# A nanobody on a Roadblock/LAMTOR2 domain: design notebook

## The starting design and how it sat

The target was a Roadblock/LAMTOR2 domain-containing protein from a Planctomycetota bacterium, and the sequence used may be only one domain of it. The binder was a nanobody, a single antibody domain that reaches its target mainly through three loops, CDR1, CDR2 and CDR3.

Target sequence: MPAKSPEDIIQALYDAAQNGLRVSVVSGGGGGDASEATLLALLALMMPGVPEHRVGTVGTTPQQITFSGPTKFIIVQNIAKEEYLEVSFDGGSTYMVVISGGQIALPCRITGLYVRSSVGSSGYEILATV

Starting nanobody: QVQLQESGGGLVQAGGSLRLSCTTSGLTSSIGTLSWFRQAPGEEREFVGAILLDSDYTDYADSVKGRFTISRDNAKNTFYLQMNSLKTEDTAVYYCAALKLGGDIYTKDYDYWGQGTQVTVSS

Folding the sequences together gives this model.
């Protein structure tokens, strides 16, 4: 699965901040400046939040994992030794695979997600800042 | 099937109050958020406020914070937007919307939308 680009991360952070934080970028360059994009992503990752931690196991039946409010950043880790974890950000309609021992990490403004195992049972560990 | 229907719009004097209703049907457990949006003529649709169904957490756009309140009545399958201290700039078509769990609650890409109800605030 391809990793999210720095530009995708920054767009998600701008979307998350639209209600309270506005950032003007005055540098006018054609084409992307990778170091500016990296700085904006790092700034957004430093936004304070209250950590919420979810850990457990899941079979092939999807399980909802919810948070107390909109997230700022999440890490979803598959802690199973062999099984694949599947994660949905669209109400359980489509799933992204997280291989054994793998993880995804992204800034996002969500209230929960679905997890399931591709087969059998998988373990998950989720850290979110809210 | 998820269906949303707004009601309660109308003409109101500046400084007045109005309560909008959104009647919902067919909500599944995969719906995590109900929200209000509004769109004035010639402008893009904008977020007004949201309620998270699992926790009842609410949030509002800065322009309406302190004046608007979202609540719901699960027995009637209805959620509300109470609008107080209305201003002429609140004039818009108001939409209710529903978002599947995992979606970004602050973007304009909600999964299900109502038809809209007009609110007109006169000076």
């Amino acid at each position: 699965m391809p990793a999210k680009s720095p530009e995708d991360i920054i767009q998600a952070l701008y979307d998350a901040a639209q209600n309270g934080l506005r950032v003007s970028v005055v540098s006018g360059g054609g084409g992307g400046d990778a170091s500016e994009a990296t700085l904006l992503a790092l700034l957004a990752l430093m936004m304070p939040g209250v950590p919420e931690h979810r850990v457990g196991t899941v079979g092939t039946t999807p399980q909802q994992i919810t948070f107390s409010g909109p997230t700022k950043f999440i890490i979803v880790q598959n802690i199973a030794k062999e099984e694949y974890l599947e994660v949905s950000f669209d109400g359980g309609s489509t799933y992204m695979v997280v291989i054994s021992g793998g993880q995804i990490a992204l800034p996002c403004r969500i209230t929960g997600l679905y997890v399931r195992s591709s087969v059998g049972s998988s373990g998950y560990e989720i850290l979110a800042t809210v | 099937q998820v269906q949303l229907q707004e009601s309660g719009g109308g003409l109101v004097q500046a400084g007045g109050s109005l309560r909008l209703s959104c009647t919902t049907s067919g909500l599944t457990s995969s719906i995590g958020t109900l929200s209000w949006f509004r769109q004035a003529p010639g402008e893009e649709r904008e977020f007004v406020g949201a309620i998270l169904l699992d926790s009842d957490y609410t949030d509002y756009a800065d322009s309406v914070k302190g004046r608007f309140t979202i609540s719901r009545d699960n027995a009637k399958n209805t959620f509300y937007l109470q609008m107080n201290s209305l201003k002429t700039e609140d004039t818009a078509v108001y939409y209710c919307a529903a978002l599947k769990l995992g979606g970004d609650i602050y973007t304009k890409d909600y999964d299900y939308w109502g038809q809209g109800t007009q609110v007109t605030v006169s000076s």

Residue numbers run straight along each chain as shown, not by an antibody numbering scheme. The structures and the outcomes were all computed, none measured: each effect was judged by how a structure prediction model scored the mutant's interface beside the baseline's.

In the starting model, CDR3 did much of the work. Leu101 lay against the target's Gln64, Thr66, Gly112, Leu113 and Tyr114. The loop's backbone hydrogen-bonded with the target's backbone at several points: Leu101 with Gly91, Gly102 with Gly112, Gly103 with Phe89, and Ile105 with Arg109. Asp104 formed a salt bridge with the target's Arg109, and Tyr106 rested on the same arginine. Lys100 lay over the target's Asp90 and Gly91 and hydrogen-bonded to Ser93.

CDR2 added Leu52 against the target's Gly69 and Thr111, Asp54 bonded to Thr66, Ser55 bonded to the backbone of Ser68, and Tyr57 over Gly69 and Pro70. CDR1 contributed Ser29 and Ser30, near the target's Gln64 and Gly91.

## Ser29→Leu

This change replaced a small polar CDR1 residue with a larger, greasy one. In the baseline, the backbone of Ser29 hydrogen-bonded to the target's Gln64.

The mutant scored below the baseline, which stayed as it was. The model gave no reliable placement for Leu29, so its contacts cannot be read. One possible reason is that the bulkier side chain crowded a spot where only the backbone had been needed.

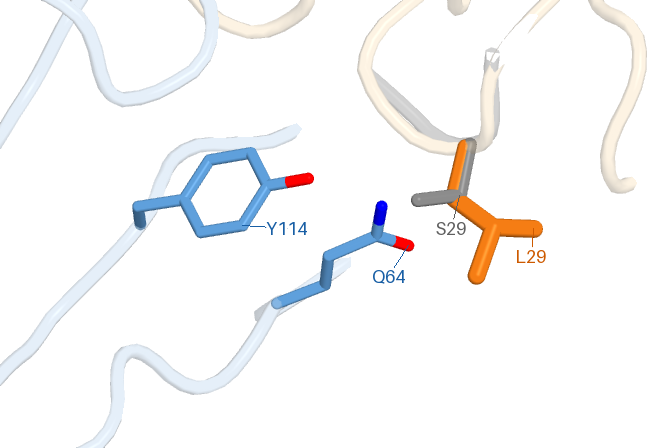
Ser29→Leu laid onto the baseline's pose, with the old side chain in gray, the new one in orange and the target's Gln64 and Tyr114 in blue. These views use one predicted model apiece and draw its polar contacts as dashes; only those that persist from model to model count as bonds in the text.

## Gly102→Leu

Gly102 sits in the middle of CDR3. It has no side chain, and its backbone paired with the backbone of the target's Gly112. The change put a leucine there.

The mutant ranked far lower than the baseline and was set aside. No trustworthy pose came back, so any new contacts are unknown. The likely problem was size: a leucine needs room that a glycine does not.

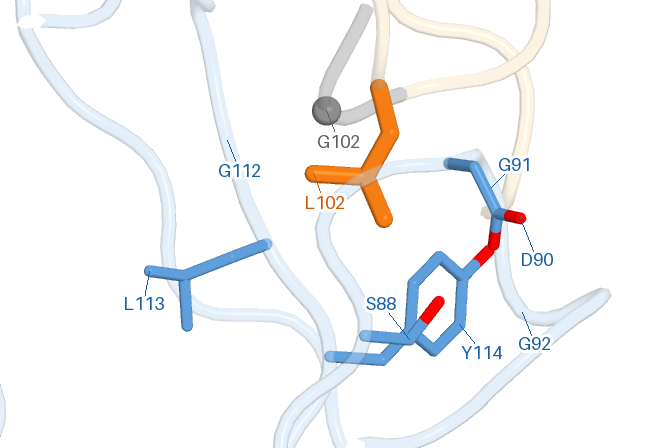
Close-up of Gly102→Leu, with the target's Gly91, Gly112 and Tyr114 among the residues drawn.

## Gly103→Lys

The next glycine along CDR3 shared a backbone hydrogen bond with the target's Phe89. The change gave this position a long, positively charged side chain.

By the model, the mutant was much less likely to bind, and the baseline was kept. Lys103 could not be placed with confidence. Its length is a plausible cause, since the glycine had brought its backbone close to the target without any side chain to fit in.

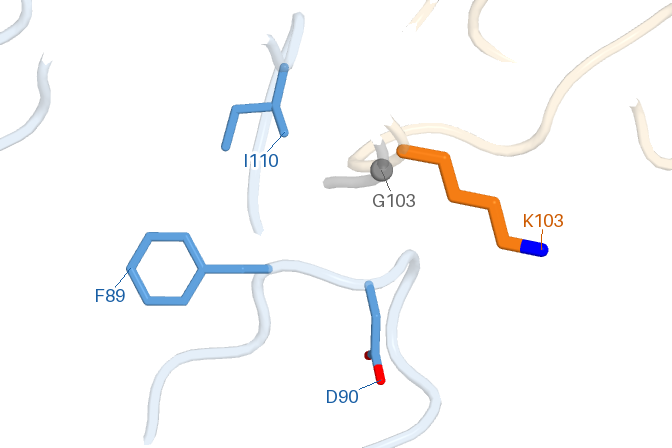
Close-up of Gly103→Lys, with the target's Phe89, Asp90 and Ile110.

## Asp104→Gln

Asp104, also in CDR3, touched the target's Arg109 and formed a salt bridge with it. Glutamine is polar and slightly longer, but it carries no charge.

The mutant scored far below the baseline and went no further. The prediction did not settle on a pose, so it is unclear what Gln104 touched, if anything. The loss of the negative charge opposite an arginine is the simplest explanation.

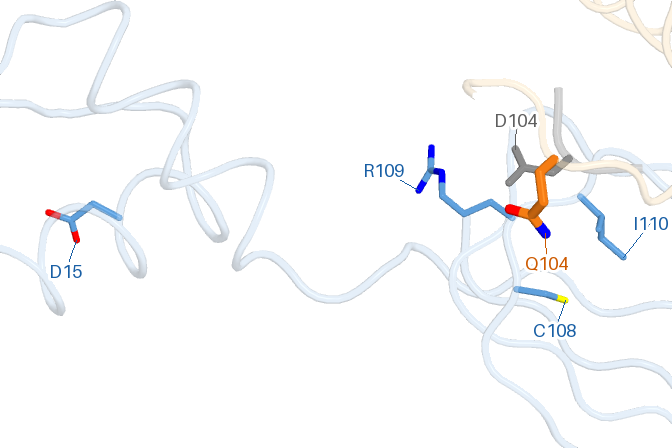
Close-up of Asp104→Gln, with the target's Asp15, Cys108, Arg109 and Ile110.

## Tyr57→Thr

At the edge of CDR2, Tyr57 covered the target's Gly69 and Pro70 with its aromatic ring. The change swapped it for a much smaller residue.

The mutant scored level with the baseline and was not carried forward. Thr57 made only slight contact with the target's Ser68, and the neighboring Ser55 no longer hydrogen-bonded to that residue's backbone. The contacts do not explain why the score held steady while these interactions shrank. Perhaps the tyrosine had been adding little to the prediction.

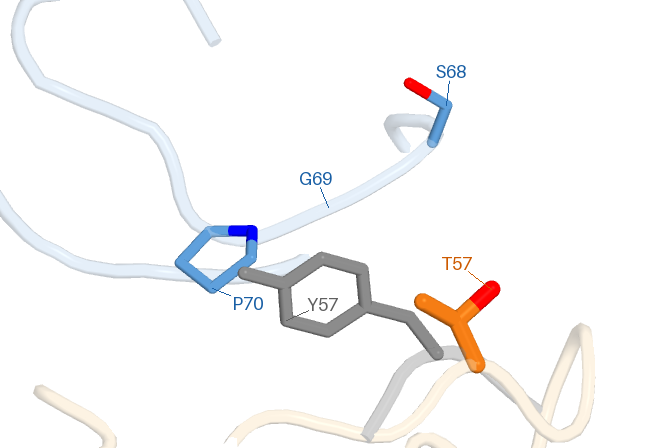
Close-up of Tyr57→Thr, with the target's Ser68, Gly69 and Pro70.

## Gly103→Tyr

This change returned to Gly103, whose backbone bonded with that of the target's Phe89. The newcomer was a large aromatic residue instead of a charged one.

The mutant ranked far below the baseline, which again stood. Tyr103 had no dependable position in the model. Bulk is the likely common thread, because lysine and tyrosine differ in charge and aromaticity but are both much larger than glycine.

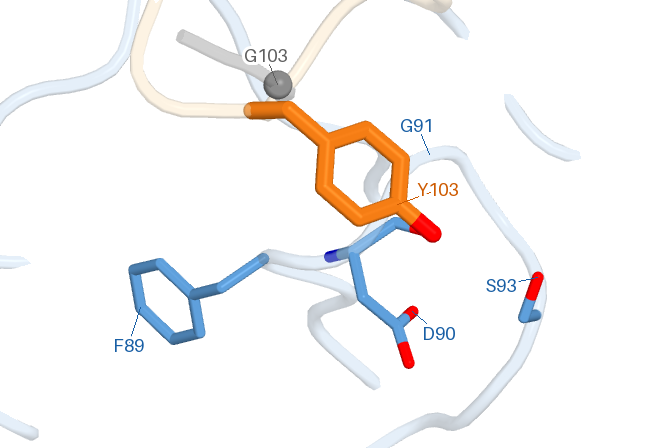
Close-up of Gly103→Tyr, with the target's Phe89, Asp90, Gly91 and Ser93.

## Ile105→Gln

Ile105 lies toward the end of CDR3's contact stretch. Its side chain rested on the target's Pro70, while its backbone paired with that of Arg109. Glutamine is of broadly similar size but polar.

The mutant was much less likely to bind, by the model, and was dropped. No pose was firm enough to show new contacts. A polar side chain is probably a poor replacement for a greasy one facing a proline.

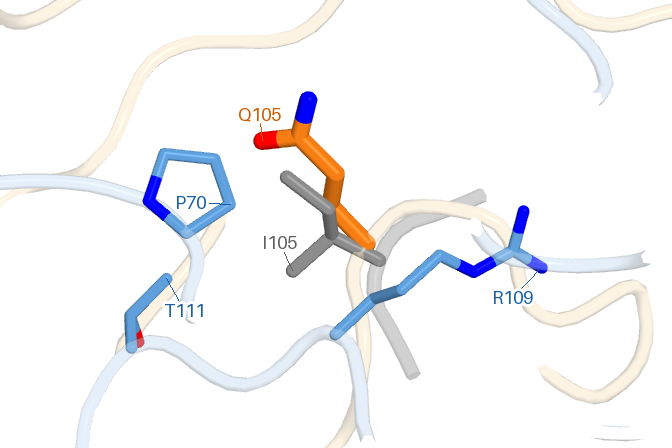
Ile105→Gln laid onto the baseline's pose, with the target's Pro70, Arg109 and Thr111.

## Ser30→Asn

In CDR1, Ser30 touched the target's Gly91 and made no hydrogen bond there. Asparagine is also polar, but larger.

The mutant scored above the baseline and became the new baseline. Asn30's side chain hydrogen-bonded to the backbone of Gly91 and also reached the target's Tyr114. Elsewhere, Leu101 gave up its contact with Leu113. The added bond and wider reach probably outweighed that loss.

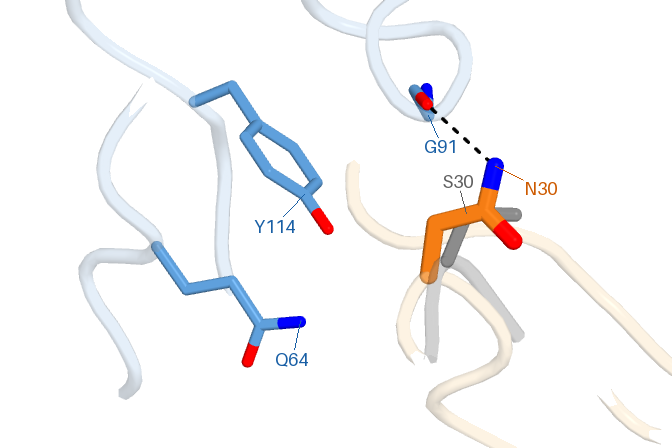
Close-up of Ser30→Asn, with the target's Gln64, Gly91 and Tyr114.

## Gly102→Ile

With Asn30 now in the baseline, Gly102 still bonded, backbone to backbone, with the target's Gly112. This change placed an isoleucine at that glycine.

The mutant ranked far lower, and the Asn30 baseline was kept. The model offered no credible placement for Ile102. As with leucine here, the added bulk is the likely trouble.

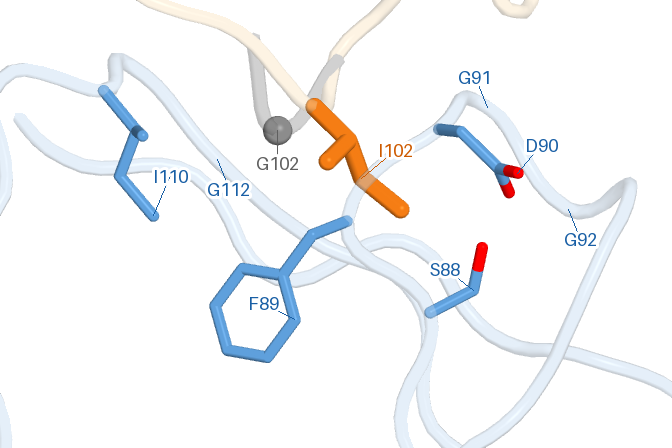
Ile102 laid onto the baseline's pose for Gly102→Ile, with the target's Phe89, Gly91, Ile110 and Gly112 among the residues drawn.

## Ile105→Glu

Ile105 still lay against the target's Pro70 and held its backbone bond with Arg109. Glutamate brought a negative charge, and the target's arginine was close by.

The mutant scored far below the baseline and was not kept. Its pose was too uncertain to tell whether Glu105 met the arginine. Whatever attraction the charge might have offered, it did not rescue the score, perhaps because a charged group suits the proline surface badly.

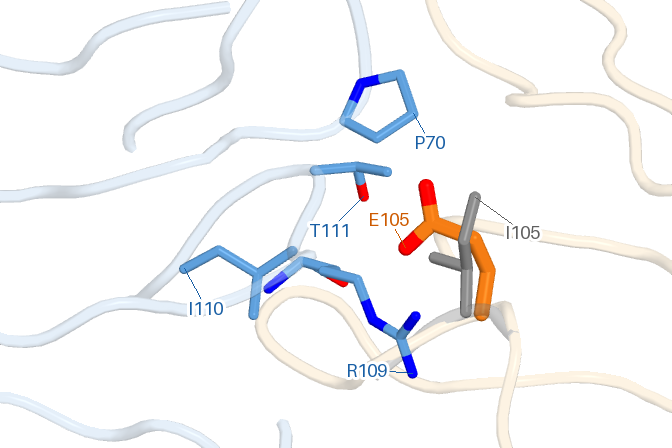
Ile105→Glu laid onto the baseline's pose, with the target's Pro70, Arg109, Ile110 and Thr111.

## Leu101→Gln

Leu101 nestled among the target's Gln64, Thr66, Gly112 and Tyr114, and its backbone bonded with that of Gly91. The change kept a side chain of similar length but made it polar.

The mutant ranked lower than the baseline, which remained in place. The nanobody settled in a different pose. There Gln101 lay against the target's Thr57 and Val58 and hydrogen-bonded to the backbone of Gly59. Losing the greasy side chain may have weakened the hold on the original site.

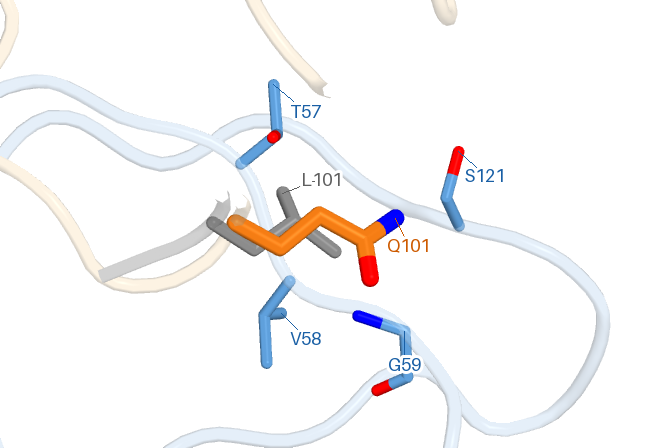
Leu101→Gln in its new pose, with the old binder laid onto it and the target's Thr57, Val58, Gly59 and Ser121.

## Ile105→Tyr

Here the residue resting on the target's Pro70 was exchanged for a large aromatic one. Ile105's backbone bond with Arg109 was also at stake.

The mutant was far less likely to bind, by the model, and the baseline stood. Tyr105 was not placed reliably. Tyrosine can often stack well on proline, so its size is the more probable obstacle here.

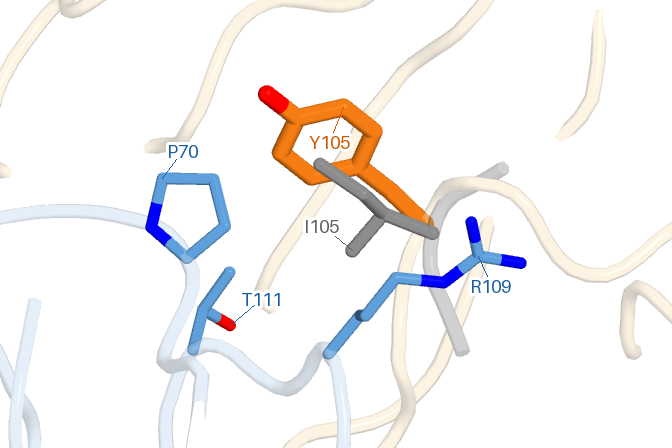
Ile105→Tyr laid onto the baseline's pose, with the target's Pro70, Arg109 and Thr111.

## Ile105→Leu

This was the mildest change at the position: one greasy side chain for another of the same size, differing only in where it branches. Ile105 touched the target's Pro70 and bonded through its backbone with Arg109.

The mutant scored about the same as the baseline, so it was not adopted. Leu105 kept both interactions. That fits the idea that this spot accepts a medium-sized, greasy side chain in either shape.

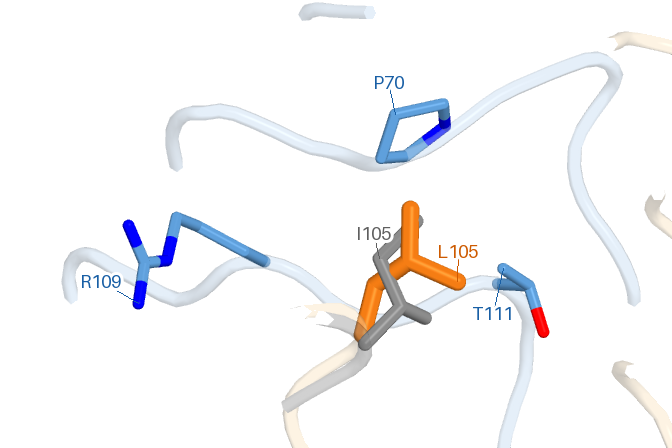
Close-up of Ile105→Leu, with the target's Pro70, Arg109 and Thr111.

## Gly102→Leu, on the Asn30 baseline

This change had been tried on the starting design and was now repeated with Asn30 present. Gly102 still paired with the backbone of the target's Gly112.

The mutant again ranked far below the baseline, and nothing was carried forward. Leu102 once more lacked a trustworthy pose. Asn30 had not made room for a large side chain in the middle of CDR3.

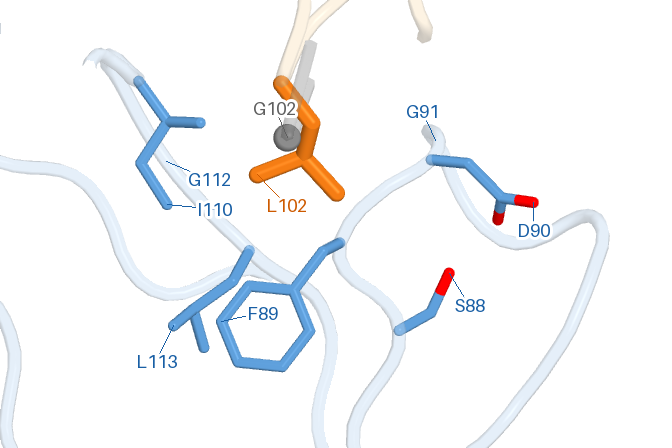
Close-up of Gly102→Leu on the Asn30 baseline, with the target's Phe89, Gly91, Ile110 and Gly112 among the residues drawn.

## Leu101→Asn

Leu101 still filled its place among the target's Gln64, Thr66, Gly112 and Tyr114, with its backbone bonded to that of Gly91. Asparagine is shorter and polar.

The mutant scored below the baseline and was set aside. The nanobody again took up another pose, in which Asn101 hydrogen-bonded to the target's Thr57 and also touched Val58. As with glutamine, a polar side chain seems unable to replace leucine's greasy contact.

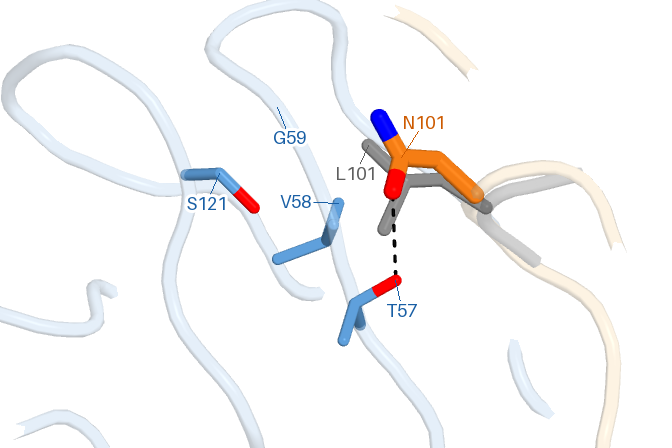
Leu101→Asn in its new pose, with the old binder laid onto it and the target's Thr57, Val58, Gly59 and Ser121.

## Leu101→Ile

This change kept the side chain greasy and the same size, altering only its branching. The baseline contacts at risk were again those with the target's Gln64, Thr66, Gly112 and Tyr114, plus the backbone bond with Gly91.

The mutant ranked far lower, and the baseline held. Ile101 kept Gln64, Gly112 and the backbone bond but no longer touched Thr66 or Tyr114. Gly103 also lost its backbone bond with Phe89. Shape appears to matter here as well as greasiness, though the contacts do not explain why isoleucine fell further than the polar residues.

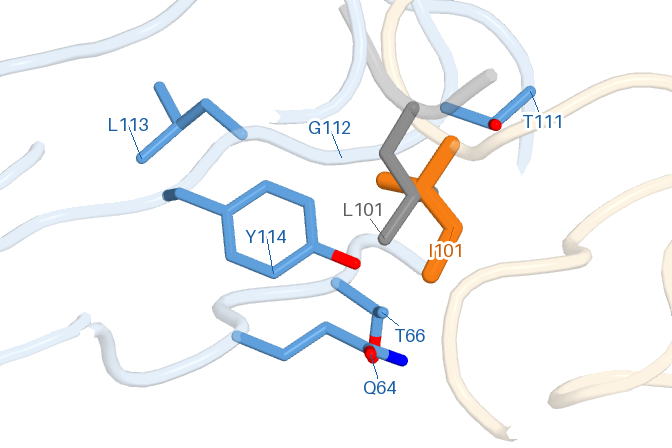
Close-up of Leu101→Ile, with the target's Gln64, Thr66, Gly112 and Tyr114 among the residues drawn.

## Ser55→Asn

In CDR2, the side chain of Ser55 hydrogen-bonded to the backbone of the target's Ser68. Asparagine is larger and also able to hydrogen-bond.

The mutant was more likely to bind, by the model, and became the new baseline. Asn55 made the same bond to Ser68, while Asp54 kept its hydrogen bond to Thr66 but lost its packing there. The listed contacts therefore do not explain the gain.

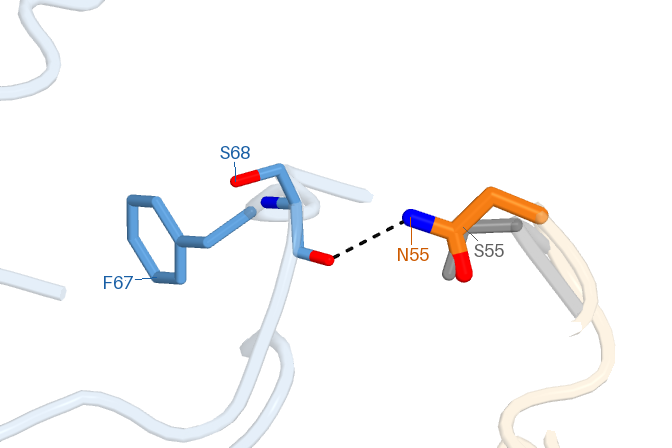
Close-up of Ser55→Asn, with the target's Phe67 and Ser68.

## The best design

The best design overall carried Ser30→Asn + Ser55→Asn and scored far above the starting nanobody. Its interface was predicted with confidence. Whether it binds in reality is unknown.

Best nanobody: QVQLQESGGGLVQAGGSLRLSCTTSGLTSNIGTLSWFRQAPGEEREFVGAILLDNDYTDYADSVKGRFTISRDNAKNTFYLQMNSLKTEDTAVYYCAALKLGGDIYTKDYDYWGQGTQVTVSS

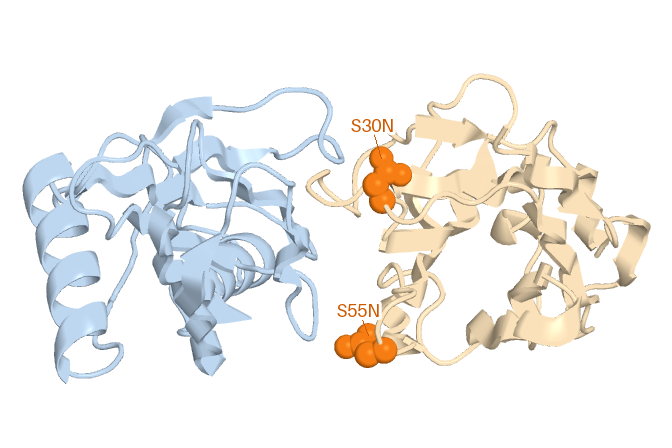
The whole complex, with the target in pale blue, the nanobody in pale orange and the side chains that differ from the start as orange spheres.

## What this target wants from a binder

The predictions favor a CDR3 that lays its backbone along the target's Phe89, Gly91, Arg109 and Gly112. Positions 102 and 103 did best as glycine. Every replacement tried there was large and cost a great deal; smaller ones were not tested.

Position 101 favors leucine specifically. Polar residues went with a shifted pose, and even isoleucine scored far lower. Position 105, facing the target's Pro70, favors a medium-sized greasy side chain: isoleucine and leucine scored alike, while polar, charged and large aromatic residues all did badly. Position 104 favors a negative charge opposite the target's Arg109, though only glutamine was tried against it.

In CDR1, position 30 favors asparagine, which can bond to the backbone of Gly91 and reach Tyr114. Position 29 seems better small than greasy and bulky, on the evidence of one change. In CDR2, position 55 favors asparagine over serine, for reasons the contacts leave open, and that gain was seen only with Asn30 already present. Position 57 looks tolerant, since threonine did as well as tyrosine.

Leu52, Asp54, Lys100 and Tyr106 also touch the target, but they were never changed, so their importance remains untested. For a new binder to this site, the predictions favor keeping the CDR3 glycines, the greasy residues at 101 and 105 and the acid at 104, and looking for gains in polar side chains at the CDR1 and CDR2 edges.